Interviewer: The target is a U2A'/phosphoprotein 32 family A C-terminal domain-containing protein from Opisthokonta.

Target sequence: MLESLEGIEENPKLRVLDISNNKVSSLKGLGGLKELEEVWASYNLIADFGDVEKELKDKENLNTVYFEGNPLQLRGPALYRNKVRLALPQVKQIDATFVRV

Starting nanobody, numbered sequentially: QVQLQESGGGLVQAGGSLRLSCAAAGRTSSIGNMGWFRQAPGKEREFVGTMRLSDDYTYYADSVKGRFIISRDNAKNTVYLQMNSLKPEDTAVYYCAAYEPGRGGRPGRFYWGQGTQVTVSS

This is the structural model for those sequences.
Amino acid sequence: MLESLEGIEENPKLRVLDISNNKVSSLKGLGGLKELEEVWASYNLIADFGDVEKELKDKENLNTVYFEGNPLQLRGPALYRNKVRLALPQVKQIDATFVRV
Amino acid sequence: QVQLQESGGGLVQAGGSLRLSCAAAGRTSSIGNMGWFRQAPGKEREFVGTMRLSDDYTYYADSVKGRFIISRDNAKNTVYLQMNSLKPEDTAVYYCAAYEPGRGGRPGRFYWGQGTQVTVSS
């Protein structure tokens, strides 16, 4: 089970990152992935919206994220989508549902 | 459809222990997490803890870390909440929750039990 994203920047042109169903708790290591469009991180151990904002806010092409099944969602389902929207205002889809305008 | 039934609530003195159970029935194979929330009178429902069913990894609210332990019995489709070192502020209705992830464009959904009362007296 993957616990760290170390080494992921060896592919700086990566547009889709799929790390679903792992034990990742930190998104550290994504700084060089400037072309990211989609992050599929369902069923991991991500709990910190500050980490999400810090590591992904500058990904100008990012339009789709999956964080369902993480503590981000499971500990606070009512506010989860709003908190993702605040952290990542550029995204158009969170999990299986588009962001409403 | 998933049905959840909590049991094991009751009255206990501060410092005591209590074990809650949540039995799941129905189409349970698609459930990815099971866990617990609680709601005290006049307060919003708050997260207690959850277990990821694929590997039994648990995650807890800070207020219960070290005192509450989630476990399960796969043969019975049952998740437990062992509550130790109980405090009056743990008094609440405790709800079992199950999360089914989204598939095929369908959003994920939570299933909730009816709740079981836990009262901790000083």
């Amino acid at each position: 089970m993957l616990e760290s994203l170390e080494g992921i920047e060896e592919n700086p042109k990566l547009r889709v990152l799929d790390i679903s169903n792992n034990k990742v708790s930190s998104l550290k290591g994504l700084g060089g992935l400037k072309e990211l469009e989609e992050v599929w991180a369902s069923y991991n151990l991500i709990a910190d919206f500050g980490d999400v904002e810090k590591e992904l806010k500058d990904k100008e092409n990012l339009n789709t994220v999956y964080f369902e099944g993480n503590p981000l969602q499971l500990r606070g389902p009512a506010l989860y989508r709003n908190k993702v929207r605040l952290a990542l205002p550029q995204v158009k889809q969170i999990d299986a549902t588009f962001v409403r305008v | 459809q998933v049905q959840l039934q909590e049991s094991g609530g009751g009255l206990v003195q501060a410092g005591g222990s209590l074990r809650l159970s949540c039995a799941a029935a129905g189409r349970t194979s698609s459930i990815g997490n099971m866990g617990w929330f609680r709601q005290a009178p006049g307060k919003e429902r708050e997260f207690v803890g959850t277990m990821r069913l694929s590997d039994d990894y648990t995650y807890y609210a800070d207020s219960v870390k070290g005192r509450f332990i989630i476990s399960r019995d796969n043969a019975k489709n049952t998740v437990y909440l062992q509550m130790n070192s109980l405090k009056p502020e743990d008094t609440a209705v405790y709800y079992c929750a199950a999360y089914e992830p989204g598939r095929g464009g369908r959003p994920g959904r939570f299933y909730w039990g009816q709740g079981t009362q836990v009262t901790v007296s000083s």

Designer: All structures and outcomes here are computed, and none is confirmed by experiment.

Interviewer: What happens on changing the binder's tyrosine 57 to glutamine and glycine 105 to serine?

Designer: Computed binding goes up, and this becomes the parent sequence. In CDR2, Gln57 keeps the tyrosine's contact with target Leu45, while CDR3 position 105 still only grazes target Ala96. Binder Tyr99 gains packing against target Glu68, and binder Arg52 loses its packing against target Tyr43. Neither edit can be credited separately.

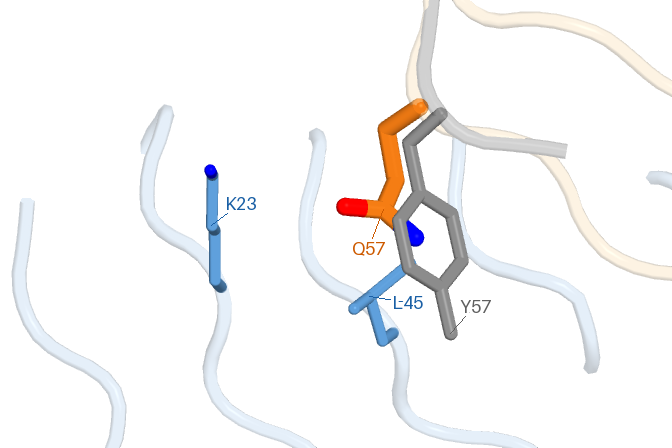
Tyrosine 57 to glutamine near target Lys23 and Leu45, with the old side chain gray, the new one orange and target residues blue. Only one of the repeated predictions is pictured each time, with dashes for its possible hydrogen bonds; some don't hold up in repeat predictions, and the text doesn't count them.

Interviewer: And proline 101 to arginine, in CDR3?

Designer: Predicted binding is greatly reduced, with no reliable placement of the binder. Pro101 rests against target Tyr43. A long, charged replacement may fit poorly there or loosen the loop.

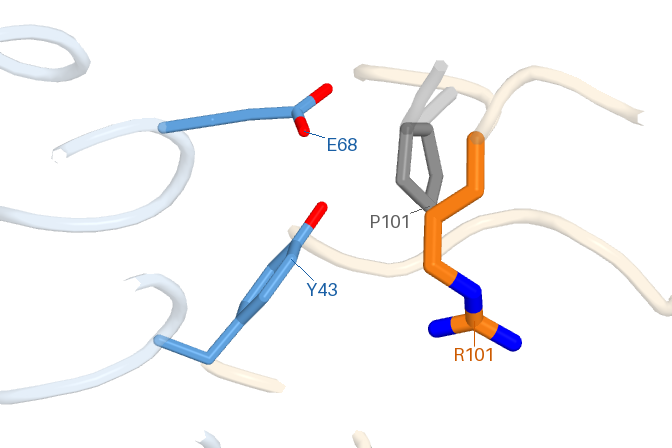
Proline 101 to arginine, overlaid on the parent pose near target Tyr43 and Glu68.

Interviewer: What about tyrosine 99 to methionine with phenylalanine 110 to arginine?

Designer: The calculation strongly disfavors the pair and leaves the pose uncertain. Both original CDR3 rings touch target Leu74. Tyr99 also hydrogen-bonds to target Glu68 and Gln73, while Phe110 contacts target Pro77. Putting a charge against that hydrophobic patch is plausibly costly, though either edit could be responsible.

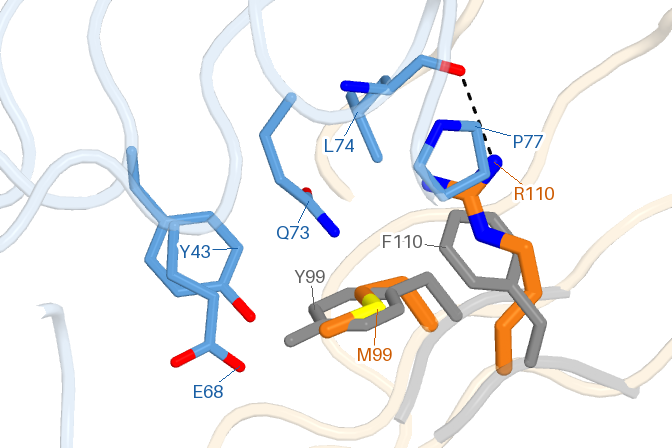
Tyrosine 99 to methionine and phenylalanine 110 to arginine near target Tyr43, Glu68, Gln73, Leu74 and Pro77.

Interviewer: How does tyrosine 59 to glycine fare?

Designer: It is predicted to be severely deleterious, and no dependable pose emerges. This CDR2 tyrosine lies against target Ala47 and Pro71 and hydrogen-bonds to target Arg75. Glycine offers neither the ring's surface nor its hydroxyl.

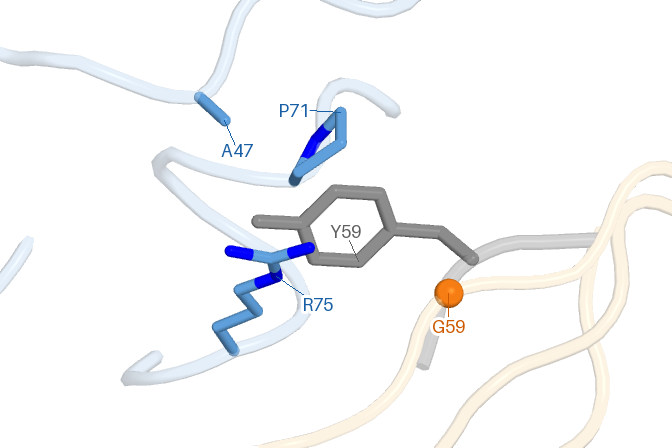
Tyrosine 59 to glycine near target Ala47, Pro71 and Arg75.

Interviewer: Suppose we change threonine 50 to isoleucine and phenylalanine 110 to valine?

Designer: Computed binding goes down sharply. In CDR2, Ile50 presses more closely on target Leu74 than threonine does. Val110 keeps target Pro77 but loses Leu74. The shorter side chain may leave that leucine poorly covered, although the edits are not separated.

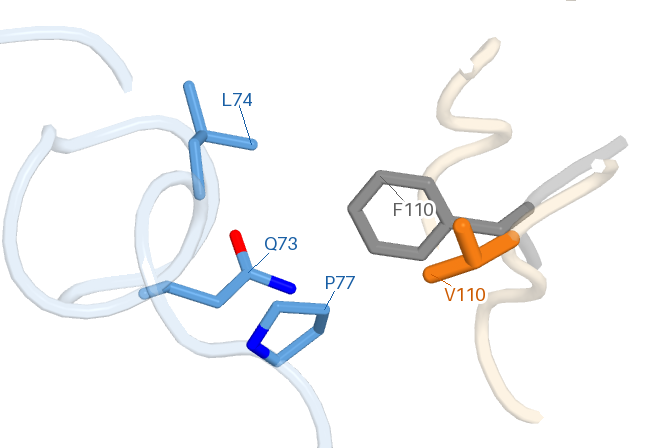
Phenylalanine 110 to valine near target Gln73, Leu74 and Pro77.

Interviewer: What does proline 107 to threonine do?

Designer: Predicted binding is essentially unchanged, so the parent sequence stays. Either residue at this CDR3 position only brushes target Thr97, which suggests little is at stake in this pose.

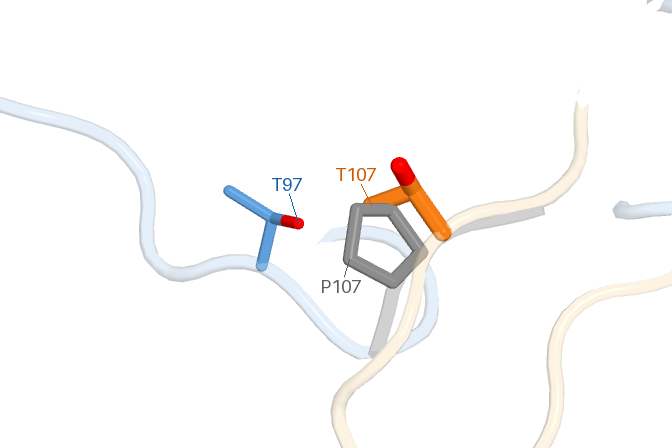
Proline 107 to threonine beside target Thr97.

Interviewer: And tyrosine 59 to glycine together with proline 101 to glycine?

Designer: This is predicted to destabilize the complex greatly, leaving no trustworthy pose. It removes the ring that meets target Ala47, Pro71 and Arg75, and the proline against target Tyr43. Gly59 alone already causes a large loss, so we learn little about Gly101.

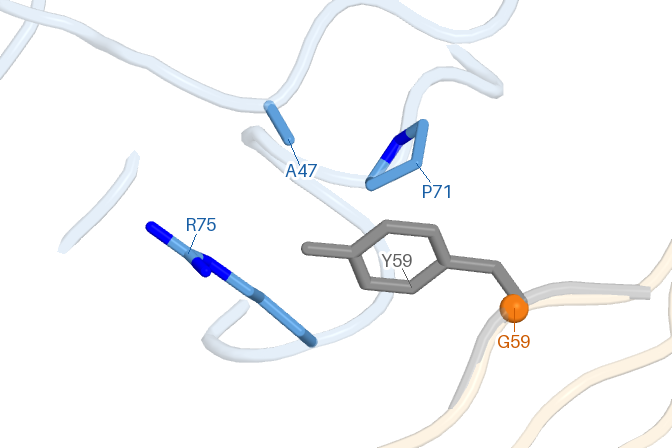
Tyrosine 59 to glycine, overlaid on the parent pose near target Ala47, Pro71 and Arg75.

Interviewer: How about asparagine 33 to glycine with phenylalanine 110 to tryptophan?

Designer: Predicted binding falls steeply, and the binder's position is unresolved. Asn33, in CDR1, and Phe110 both sit against target Leu74. Glycine could leave a gap, or tryptophan could crowd Leu74 and neighboring Pro77.

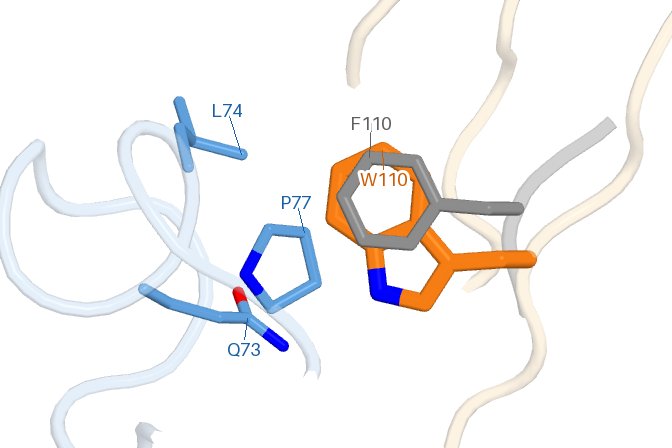
Phenylalanine 110 to tryptophan near target Gln73, Leu74 and Pro77.

Interviewer: What follows from tyrosine 59 to valine and proline 107 to histidine?

Designer: The design is strongly disfavored by the calculation. His107 gains packing and a hydrogen bond with target Thr97. Val59 retains target Pro71, but loses Ala47 and the hydrogen bond to Arg75, and the binder's framework Phe37 also loses that arginine. Given the glycine result, the missing tyrosine is the likelier cause.

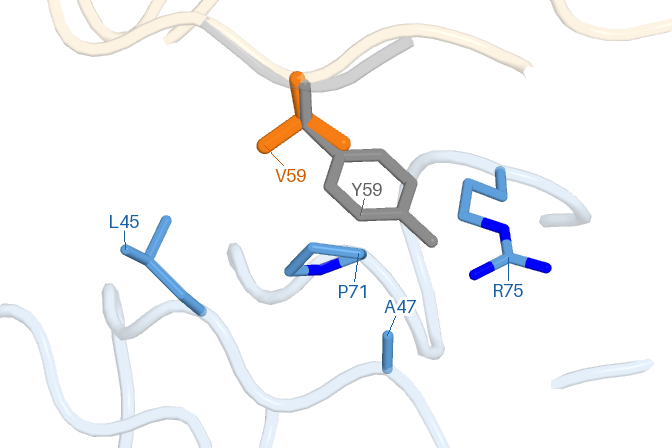
Tyrosine 59 to valine near target Leu45, Ala47, Pro71 and Arg75.

Interviewer: And tyrosine 99 to leucine?

Designer: Predicted binding is improved, making this the parent sequence. Leucine gives up the hydrogen bonds to target Glu68 and Gln73, but keeps Leu74 and reaches Tyr43. Binder Arg52 regains its packing against target Tyr43, and binder Phe110 picks up target Gln73. Hydrophobic fit seems to matter more here than those hydrogen bonds, which must compete with water.

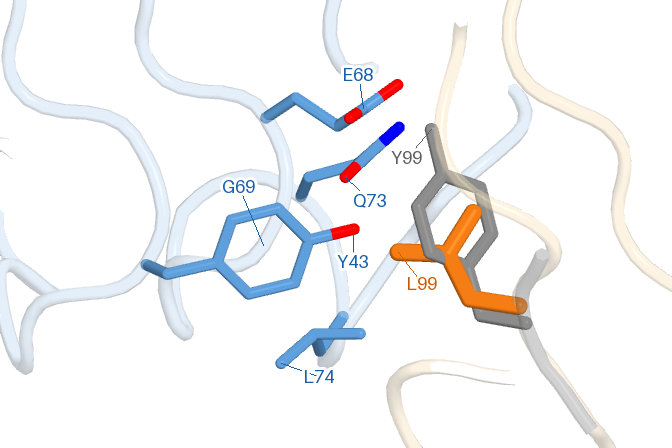
Tyrosine 99 to leucine near target Tyr43, Glu68, Gly69, Gln73 and Leu74.

Interviewer: What about glycine 104 to proline, in CDR3?

Designer: It is predicted to be beneficial and is carried forward. Glycine only skims target Ala96, and proline only skims Ala96 and Thr97. However, binder Arg103 and Arg106 gain backbone hydrogen bonds to target Thr97, and binder Leu99 gains target Gln73. Contacts from binder Tyr59 to target Ala47 and binder Pro101 to target Tyr43 weaken. Proline restricts the backbone, so it may hold the loop in a shape suited to Thr97.

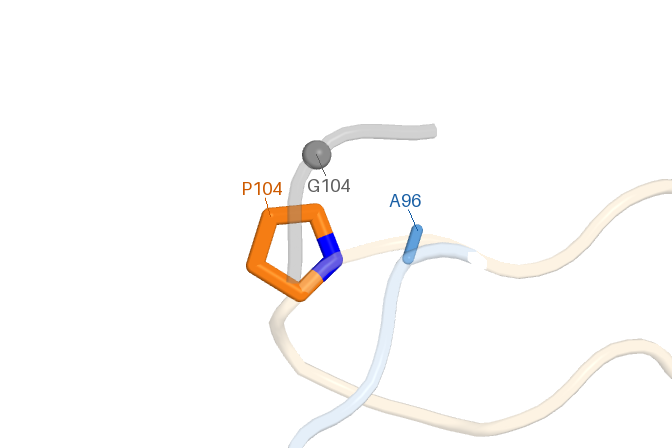
Glycine 104 to proline near target Ala96, with the previous binder overlaid on the new pose.

Interviewer: How do glutamine 57 to glutamate and proline 101 to asparagine fare?

Designer: Computed binding goes down. Glu57 keeps target Leu45 and adds a salt bridge to target Lys23, while Asn101 turns a glancing contact with target Tyr43 into packing and a hydrogen bond. But binder Arg103 loses its bond to target Thr97, and binder Leu99 loses target Gln73. The new polar contacts may not repay a disturbed CDR3.

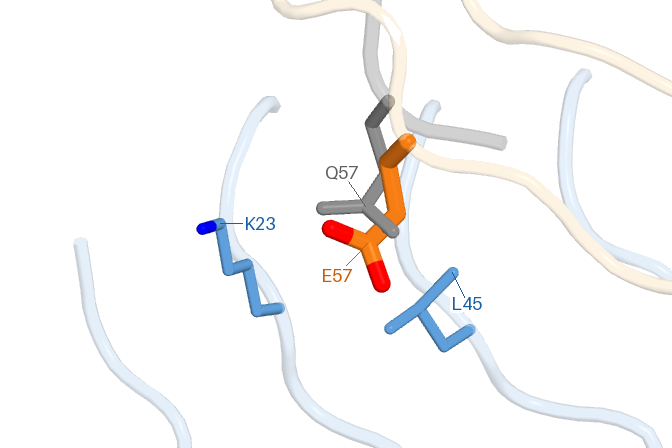
Glutamine 57 to glutamate near target Lys23 and Leu45.

Interviewer: And aspartate 55 to lysine with proline 107 to threonine?

Designer: Together they are predicted to be highly deleterious, with no credible pose. Asp55, in CDR2, touches target Met1, and lysine reverses its charge near target Lys23, possibly causing repulsion. Thr107 is neutral in the earlier background, but Pro107 now lies against target Arg81 and Thr97, so either edit could matter.

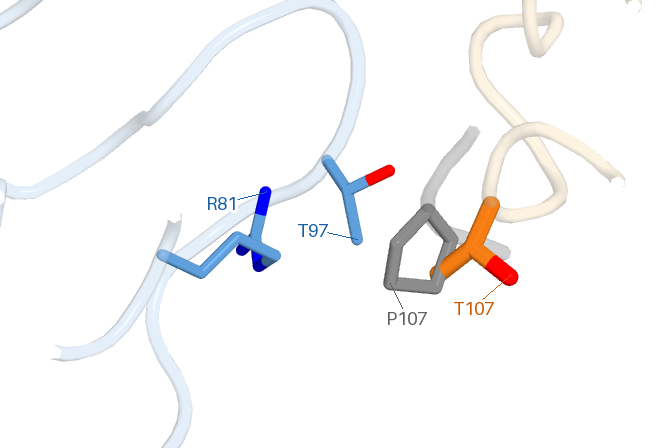
Proline 107 to threonine, overlaid on the parent pose near target Arg81 and Thr97.

Interviewer: What happens with proline 104 to alanine?

Designer: Predicted binding is reduced. Alanine still grazes target Ala96, but the backbone bonds from binder Arg103 and Arg106 to target Thr97 disappear. Neither glycine nor alanine supports them, strengthening the inference that proline shapes the loop.

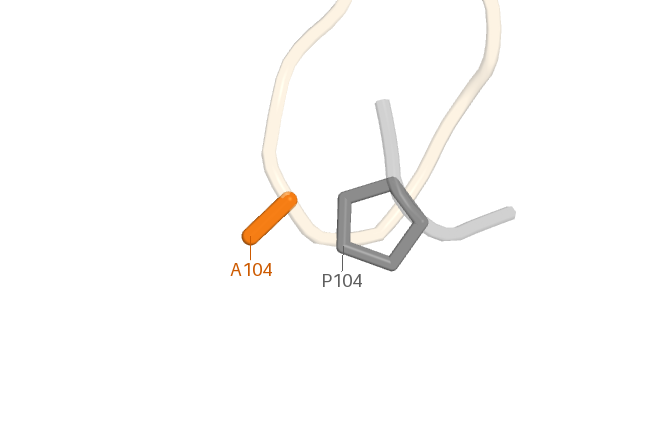
Proline 104 to alanine, with the parent binder overlaid on the new pose.

Interviewer: And threonine 50 to aspartate with tyrosine 59 to histidine?

Designer: The calculation heavily disfavors this design and cannot place it reliably. Thr50 sits against target Leu74, where burying a carboxylate would be costly. Histidine is smaller than Tyr59 and may cover target Pro71 and Arg75 less well. Their separate effects are unknown.

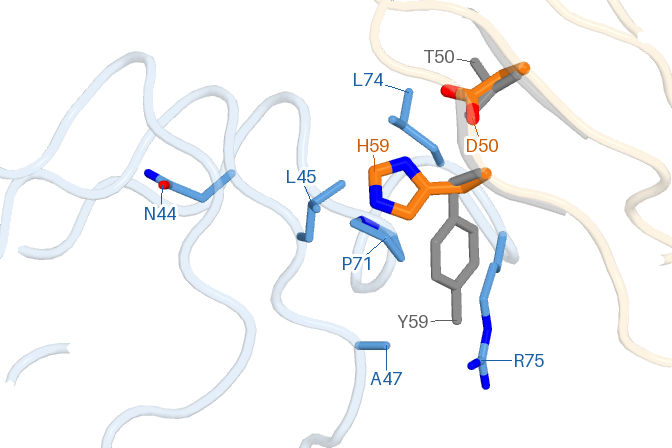
Threonine 50 to aspartate and tyrosine 59 to histidine, overlaid on the parent pose near target Leu45, Pro71, Leu74 and Arg75.

Interviewer: What about glycine 108 to alanine, in CDR3?

Designer: That is predicted to be neutral and is not kept. Glycine lightly touches target Glu68, and alanine also brushes Gln73. Binder Tyr59 regains target Ala47 while binder Leu99 loses target Gln73. There appears to be room for a methyl group, but little reward.

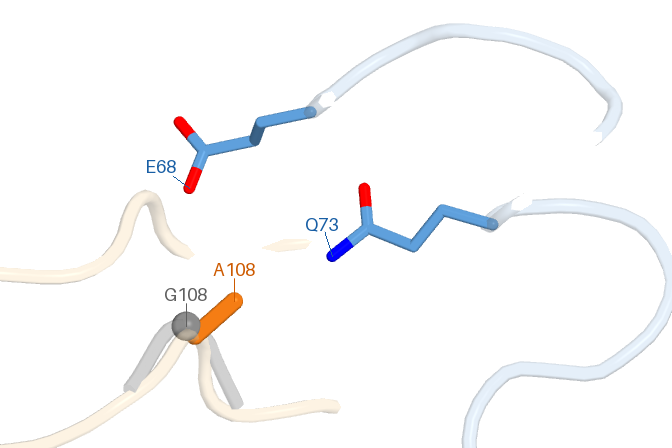
Glycine 108 to alanine near target Glu68 and Gln73.

Interviewer: And arginine 106 to lysine?

Designer: Computed binding goes down. Lysine preserves the charge but merely skims target Ala96. The backbone bonds from binder positions 103 and 106 to target Thr97 vanish, as does binder Pro107's contact with target Arg81. Arginine may support the loop's shape, though the contacts do not show how.

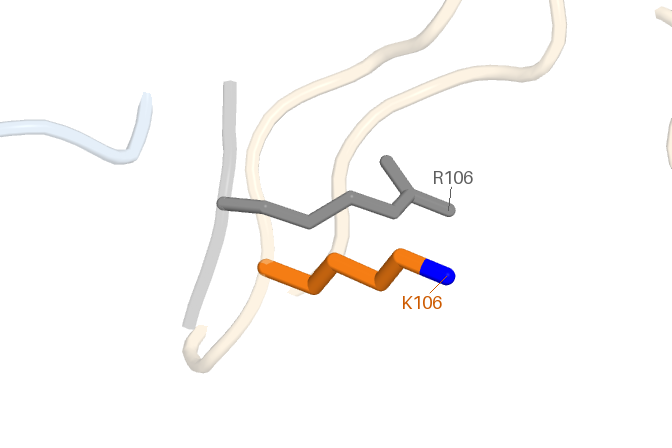
Arginine 106 to lysine, with the parent binder overlaid on the new pose.

Interviewer: What does arginine 52 to leucine do?

Designer: It is predicted to destabilize the complex severely, and no convincing pose remains. This CDR2 arginine hydrogen-bonds to the backbone of target Asn22 and Tyr43 and lies against Tyr43. Leucine's side chain cannot donate hydrogen bonds, which probably explains the loss.

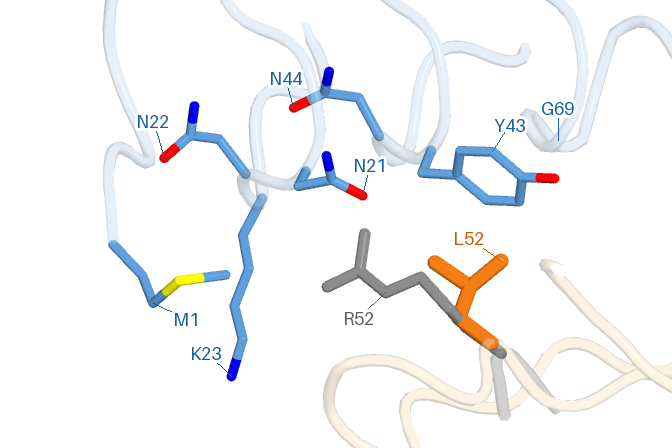
Arginine 52 to leucine near target Asn21, Asn22, Tyr43 and Asn44.

Interviewer: How about glycine 32 to glutamate with aspartate 55 to leucine?

Designer: Predicted binding is greatly reduced. In CDR1, Glu32 packs against target Tyr43, which glycine only brushes, while Leu55 largely loses target Met1. Binder Arg52 trades its bonds to the backbone of target Asn22 and Tyr43 for one to Asn21, and binder Gln57 leaves target Leu45. Either edit might displace that arginine.

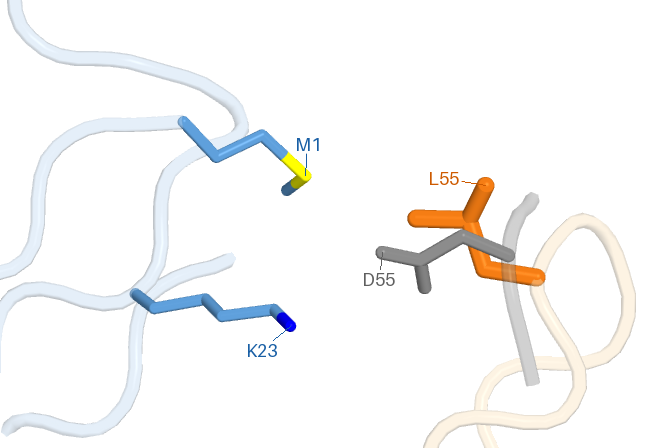
Aspartate 55 to leucine near target Met1 and Lys23.

Interviewer: Which design is best overall?

Designer: The one carrying Gln57, Leu99, Pro104 and Ser105. Its predicted binding is far better than the start's, and its modelled interface is confident.

Its sequence is: QVQLQESGGGLVQAGGSLRLSCAAAGRTSSIGNMGWFRQAPGKEREFVGTMRLSDDQTYYADSVKGRFIISRDNAKNTVYLQMNSLKPEDTAVYYCAALEPGRPSRPGRFYWGQGTQVTVSS

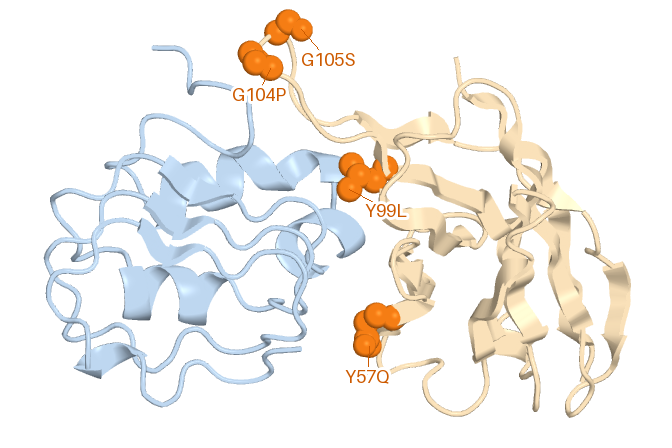
The final complex, with the target pale blue, the binder pale orange and side chains that differ from the start as orange spheres.

Interviewer: What does this target want from a binder?

Designer: The predictions favor close, uncharged packing around target Leu74, supplied by binder Asn33, Phe47, Thr50, Leu99 and Phe110, with Phe37 and Phe110 covering target Pro77. They favor tyrosine at binder position 59 against target Pro71 and Arg75, and arginine at 52 to bond with the backbone of target Asn22 and Tyr43. In CDR3, Pro104 and Arg106 appear to position the backbone against target Thr97, while Gly102 bonds to target Glu68.

The predictions argue against shrinking binder Tyr59, replacing Arg52 with leucine or putting arginine at 101. From paired edits, they also caution against resizing Phe110, replacing Asp55 or placing charge against target Leu74. An added hydrogen bond or salt bridge is no assurance of better predicted binding when established contacts are lost along with it.